Engineer: The site centres on an isoleucine near the start of a helix in the target, bacterial redox-active disulfide protein 2.

The target sequence is MEIKILGTGCSKCQKLAEATNAAAQALNLDYQLTKVTDIEKIMAYNVMSTPALVVDEQIKLTGRLASVDEIMTLLKSHTA

The starting minibinder is SMEVLKIIQNFIGDYKEAVEEYDPNSEASFQQLKRFLEFITENAGKIVRLLRRNGFSEELTQEIERELKRIRAEMIRKLEAN

Co-folded model of the target and the binder:
Amino acid sequence: MEIKILGTGCSKCQKLAEATNAAAQALNLDYQLTKVTDIEKIMAYNVMSTPALVVDEQIKLTGRLASVDEIMTLLKSHTA
Amino acid sequence: SMEVLKIIQNFIGDYKEAVEEYDPNSEASFQQLKRFLEFITENAGKIVRLLRRNGFSEELTQEIERELKRIRAEMIRKLEAN
Repeated sequence: MEIKILGTGCSKCQKLAEATNAAAQALNLDYQLTKVTDIEKIMAYNVMSTPALVVDEQIKLTGRLASVDEIMTLLKSHTA
Repeated sequence: SMEVLKIIQNFIGDYKEAVEEYDPNSEASFQQLKRFLEFITENAGKIVRLLRRNGFSEELTQEIERELKRIRAEMIRKLEAN
């Protein structure tokens, strides 16, 4: 599972990455998380806002934080 | 496209706010400003290139470039005062 956090370095970007790591670890997933801070790469996803959570090239969340529990639900739904 | 411009303008707004609200006694404020400085330093040239590739006027592109340079300089001054 390839997880990407698209972000500009804001505190929301950091908090989203931390919550996503916690969620994936709680689910015992085989995953890799990458923070994408290159604006050209970010724009290639065509997101409307940051931070963004991307799982296997699918945009799951943009422009807000989510709890560890919400992210666990998103990751479970992706693998189902 | 307009989506690219809106995202860039939102970044600029966030950066101005971070500079204006900077608290030298707050570790969180310091780390946020440091991360924003790193982002601008890495991406300012790429932002200008994105604007040109998306067909925005040279006048608008230069205005945004000047604003990014100004904000970056202000961030450096704030961080060096610590």

How do they meet?

Analyst: That isoleucine is target Ile39. The binder surrounds it with Phe11 from helix 1 and Phe39, Asn43, Lys46, Ile47 and Leu50 from helix 2. Helix 1 also reaches target Met43 and Met48, while helix 2 runs from the target's Thr8–Cys10 loop to its acidic Asp38 and Glu40. All structures and outcomes here are computed, and none has been measured in a laboratory.

Engineer: Each mutant edits the best binder so far, which we call the baseline. What does Lys46→Leu do?

Analyst: It scores below the baseline. Lys46, on binder helix 2, lies against target Asp38, Ile39 and Glu40 and forms a salt bridge with Asp38. Leucine cannot pair with that charge and may suit the acidic surroundings poorly, but the mutant has no reliable modelled pose to confirm this.

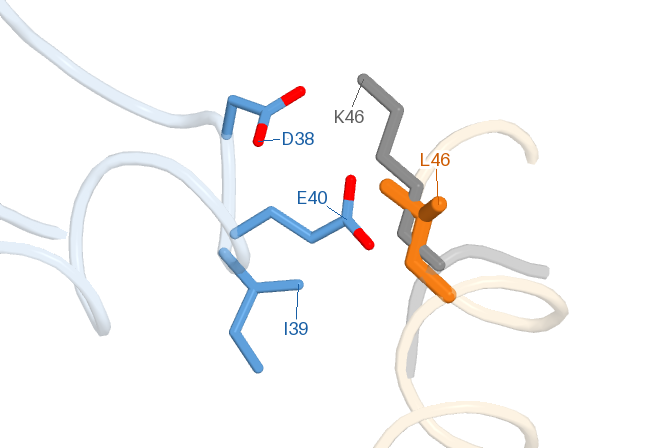
Lys46→Leu, with the old side chain in gray, the new one in orange, and target Asp38, Ile39 and Glu40 in blue. The close-ups each come from a single predicted structure, whose polar contacts are dashed; the text counts only contacts that most of the models share.

Engineer: What about Ile7→Ala/Phe11→Glu/Phe39→Met?

Analyst: That is a large predicted loss. In the baseline, binder Ile7 touches target Met43 and Met48, and both phenylalanines meet target Thr8 and Ile39. Trimming this hydrophobic surface while adding a charge is a plausible cause, though the mutant's placement is uncertain and no single edit can be blamed.

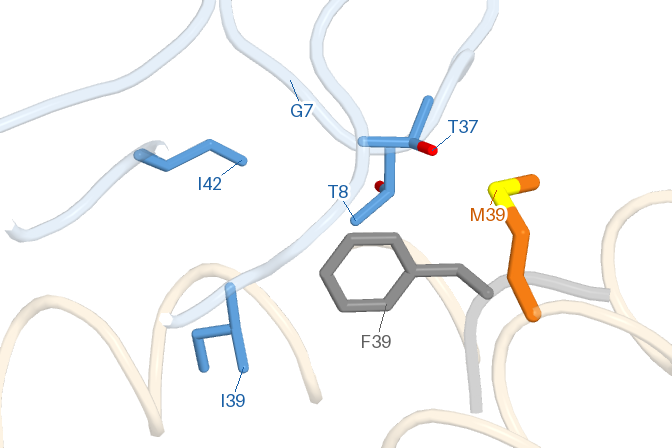
Phe39→Met beside target Thr8, Thr37 and Ile39.

Engineer: And Glu3→Asp/Phe36→Val/Lys46→Thr?

Analyst: It scores about level with the baseline, which stays. Binder Asp3 still meets target Met48, Val36 only grazes the target's Thr8–Cys10 loop, and Thr46 gives up the salt bridge. New contacts, including a hydrogen bond from binder Asn10 to target Thr50, may compensate. The bridge therefore looks dispensable in this combination.

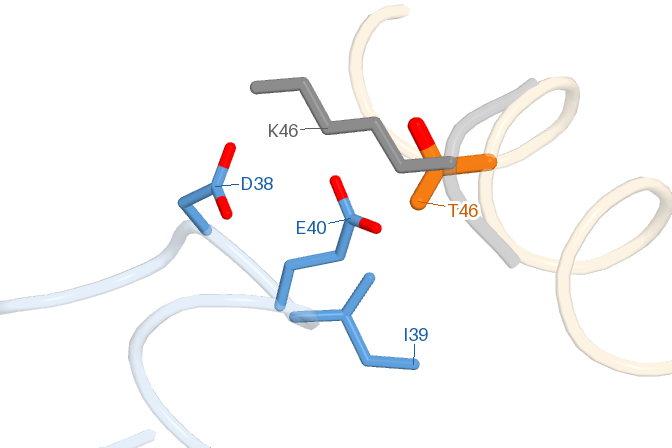
Lys46→Thr beside target Asp38, Ile39 and Glu40.

Engineer: How does Phe11→Tyr/Asn43→Ile/Lys46→Arg fare?

Analyst: It is a poorer predicted binder. Binder Asn43 hydrogen-bonds to the backbone of target Thr37 and Ile39, which an isoleucine side chain cannot do. The other edits preserve a ring and a positive charge but add bulk. With no dependable pose, their separate effects remain unclear.

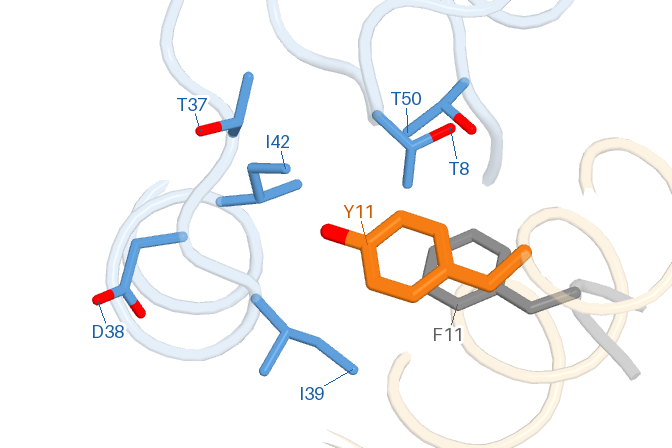
Phe11→Tyr near target Thr8, Ile39, Ile42 and Thr50.

Engineer: What happens with Val4→Phe?

Analyst: The prediction is essentially unchanged. Val4, early in binder helix 1, hardly reaches target Met43, whereas phenylalanine rests against it. Aromatic rings often pair well with methionine, but this added contact brings no evident benefit, so valine stays.

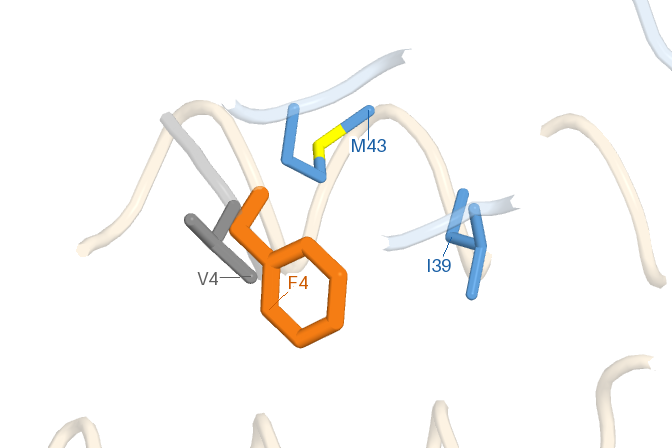
Val4→Phe near target Ile39 and Met43.

Engineer: And Ile7→Val?

Analyst: It scores about the same and is not adopted. Valine is one carbon smaller but keeps isoleucine's branch next to the backbone, and it still touches target Met43 and Met48. That may be why the edit makes so little difference.

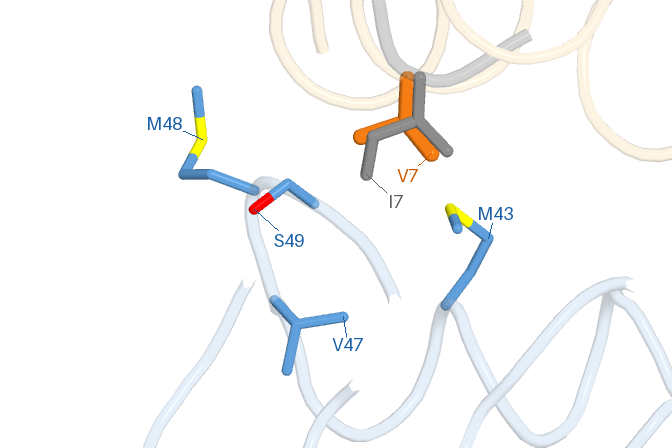
Ile7→Val beside target Met43, Val47, Met48 and Ser49.

Engineer: What does Val4→Arg give?

Analyst: Neither a predicted gain nor a loss. Arginine reaches farther than valine, lying against target Met43 and hydrogen-bonding to its backbone and to target Asn46. As with phenylalanine, more contact from this position does not improve the design, and the baseline stands.

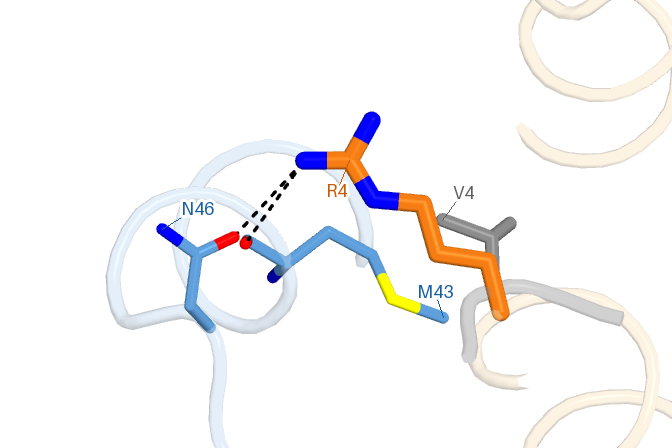
Val4→Arg with target Met43 and Asn46.

Engineer: How about Phe36→Met?

Analyst: It scores far above the baseline and replaces it. On binder helix 2, the ring covers target Thr8, Gly9 and Cys10, while methionine touches only Gly9 and Cys10. Binder Asp14 now hydrogen-bonds to target Thr8, binder Asn10 bonds to target Thr50, and binder Phe11 reaches target Ile42, although binder Arg35 loses its bond to the loop. A slimmer, flexible side chain may let helix 1 settle while keeping contact with the loop.

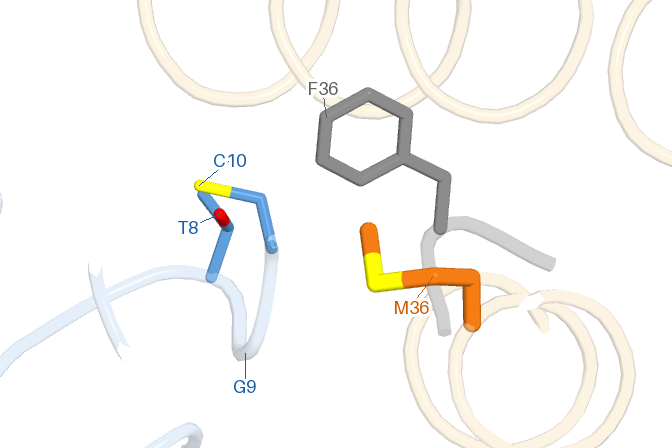
Phe36→Met beside target Thr8, Gly9 and Cys10.

Engineer: With Met36 carried forward, what does Glu17→Asp/Gln32→Glu/Asn43→His do?

Analyst: It is a predicted loss. Binder His43 still touches target Ile39 but lacks asparagine's hydrogen bonds to the target backbone. Binder position 32 trades a bond to the backbone of target Gly9 for one to Ser11, and position 17 has no stable contact either way. The missing backbone bonds are a likely cause, though the edits are not separated.

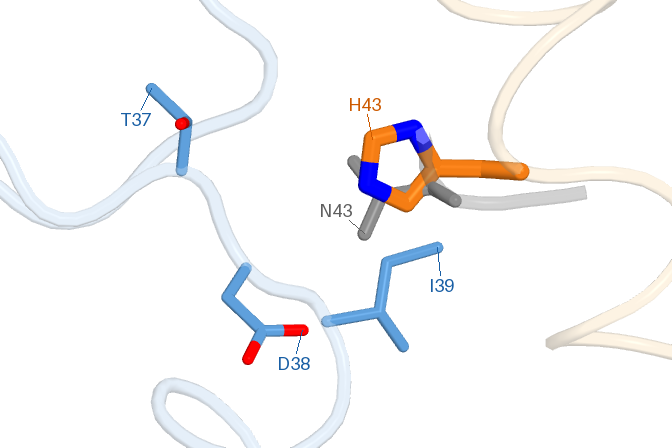
Asn43→His beside target Thr37, Asp38 and Ile39.

Engineer: And Asp14→Gly/Ile47→Thr/Leu50→Phe?

Analyst: That mutant scores far below the baseline. Glycine removes binder Asp14's hydrogen bond to target Thr8 and may loosen helix 1. Threonine still meets target Ile39, but is more polar than isoleucine. Phenylalanine keeps leucine's contact with target Met43 while losing Ile39 and Glu40, and binder Arg49 loses its salt bridge to Glu40. Any of these could contribute.

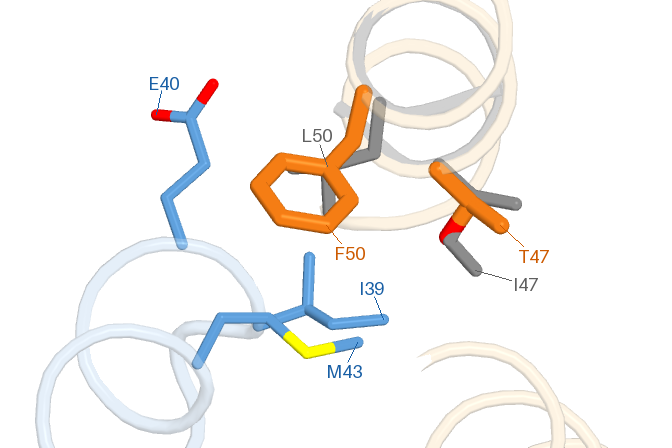
Ile47→Thr/Leu50→Phe near target Ile39, Glu40 and Met43.

Engineer: What comes of Asn10→Ser/Gln32→Leu/Met36→Glu?

Analyst: A much poorer predicted binder. Binder Ser10 preserves the hydrogen bond to target Thr50, while Leu32 swaps glutamine's backbone bond for contact with target Cys10 and Ser11. Binder Glu36 keeps methionine's contacts and even bonds to the backbone of target Cys10. Partly burying its charge could be costly, but the contacts alone do not explain so large a drop.

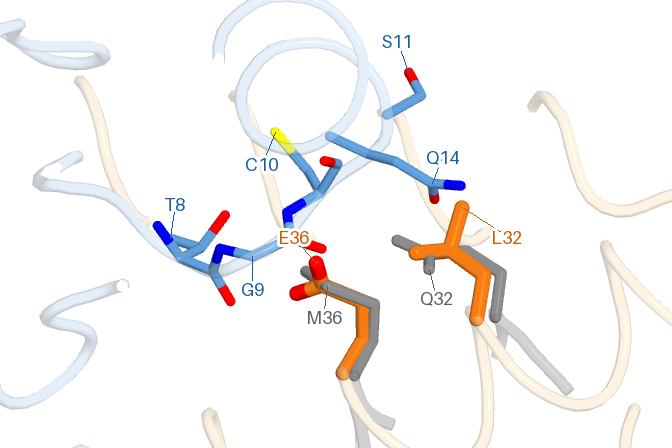
Gln32→Leu/Met36→Glu near target Gly9, Cys10 and Ser11.

Engineer: How does Val4→Phe/Asn10→Leu/Asp14→Asn compare?

Analyst: The predicted loss is large. Binder position 4 touches target Met43 either way. However, binder Leu10 cannot make the bond to target Thr50, and Asn14 loses aspartate's hold on target Thr8 and Cys10. This suggests that the polar contacts of helix 1 matter, without showing which matters more.

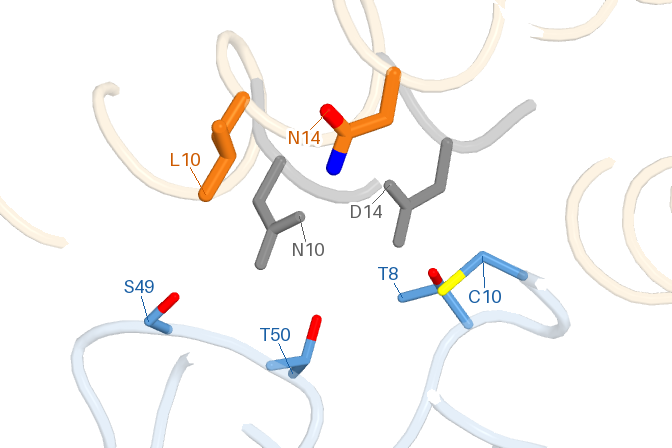
Asn10→Leu/Asp14→Asn near target Thr8, Cys10, Ser49 and Thr50.

Engineer: What about Glu3→Met?

Analyst: It scores below the baseline. Both side chains rest on target Met48, so the local contact explains little. Farther along helix 1, binder Asn10 loses its bond to target Thr50, and Phe11 comes away from target Ile39 and Ile42. The edit may shift how that helix sits.

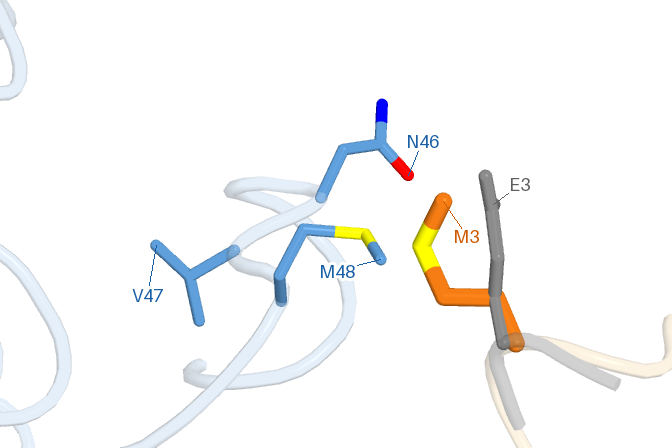
Glu3→Met beside target Asn46, Val47 and Met48.

Engineer: And Ile7→Leu?

Analyst: It is a far poorer predicted binder. Leucine touches target Ile39, Met43, Met48 and Ser49, just as isoleucine does. Yet binder Asp14 loses target Thr8, and binder Phe11 loses target Ile42. In this baseline, moving the side chain's branch seems to disturb contacts farther along the helix.

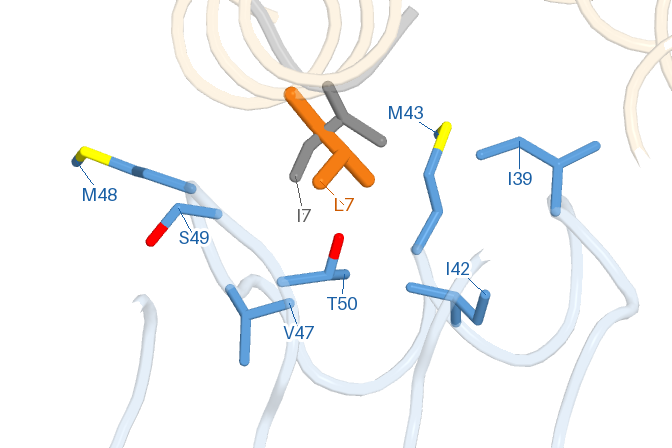
Ile7→Leu among target Ile39, Met43, Met48 and Ser49.

Engineer: What does Phe11→Gly/Met36→Leu/Asn43→Lys do?

Analyst: It scores far below the baseline, and its position on the target is unresolved. Glycine removes the ring that meets target Thr8, Ile39 and Ile42, leucine puts a branched chain where methionine meets the loop, and lysine replaces the amide that bonds to the target backbone. The loss cannot be divided among them.

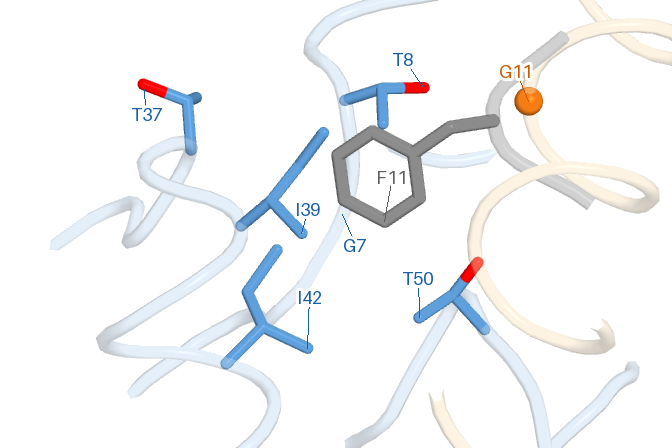
Phe11→Gly near target Thr8, Ile39 and Ile42.

Engineer: How does Phe39→Thr fare?

Analyst: It brings a large predicted gain and becomes the baseline. Binder Phe39, on helix 2, lies against target Gly9 and Thr37. Threonine keeps the Thr37 contact and adds a hydrogen bond to the backbone of target Thr8, which binder Tyr15 now touches too. A small hydroxyl-bearing side chain probably suits this exposed backbone better than a bulky ring.

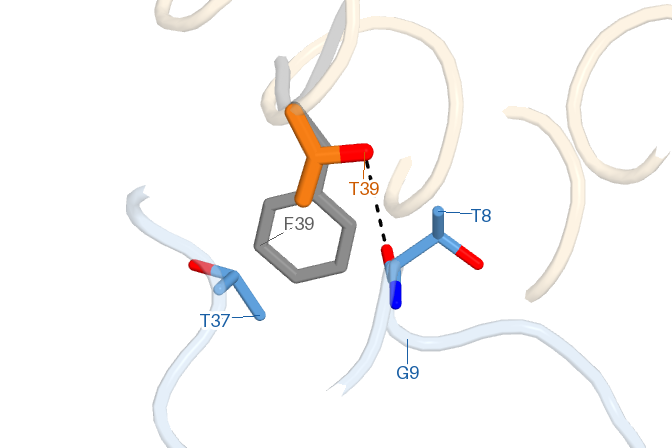
Phe39→Thr beside target Thr8, Gly9 and Thr37.

Engineer: With Met36 and Thr39 in the binder, what about Glu3→Thr/Ile7→Leu/Ile8→Val?

Analyst: It is a better predicted binder, and all three edits are kept. Binder Thr3 adds target Met43 and Asn46 to the contact with Met48. Binder Leu7 keeps target Ile39 and Met43 and gains Ile42, leaving the Val47–Ser49 stretch. Binder position 8 only brushes target Ile39 before and after. Since Ile7→Leu alone is a large predicted loss on the earlier baseline, its effect appears to depend on the surrounding residues, and the credit belongs to the combination.

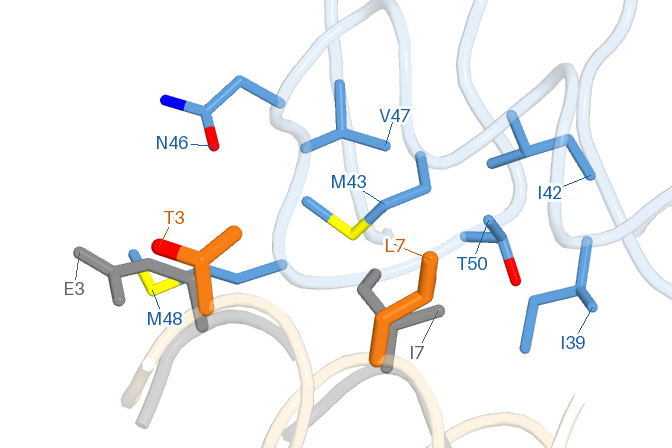
Glu3→Thr/Ile7→Leu near target Ile39, Ile42, Met43, Asn46 and Met48.

Engineer: Which design comes out best overall?

Analyst: The one carrying Glu3→Thr/Ile7→Leu/Ile8→Val/Phe36→Met/Phe39→Thr, which scores far above the start and has a confidently modelled interface.

Its sequence is SMTVLKLVQNFIGDYKEAVEEYDPNSEASFQQLKRMLETITENAGKIVRLLRRNGFSEELTQEIERELKRIRAEMIRKLEAN

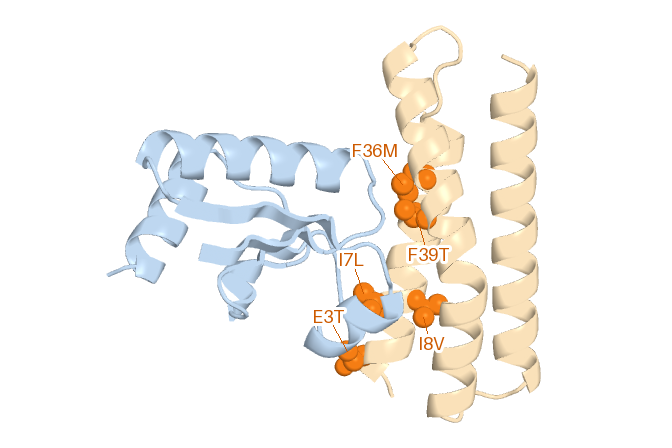
The whole final complex, with the target in pale blue, the binder in pale orange, and side chains that differ from the start as orange spheres.

Engineer: So what does this target want from a binder?

Analyst: The predictions favor hydrophobic cover over target Ile39, Ile42 and Met43, supplied by binder Leu7, Phe11, Ile47 and Leu50. Along the target's Thr8–Cys10 loop, they favor a flexible methionine at binder position 36 and a small, hydrogen-bonding threonine at 39 over phenylalanines. Those two choices have the clearest support, because each gives a large predicted gain as a single edit.

Around that core, they favor polar partners: binder Asn10 for target Thr50, binder Asp14 for target Thr8, and binder Asn43 for the backbone of target Thr37 and Ile39, though this evidence comes from combined edits. Binder Lys46 pairs with target Asp38, and binder Arg49 and Arg53 with target Glu40, but neither arginine is varied.

The predictions argue against leucine at binder position 46, methionine at 3, and combinations that strip away the Phe11 ring or those polar partners. Extra contact from position 4 offers no evident advantage, and the side chain at position 7 is best judged together with the rest of the interface.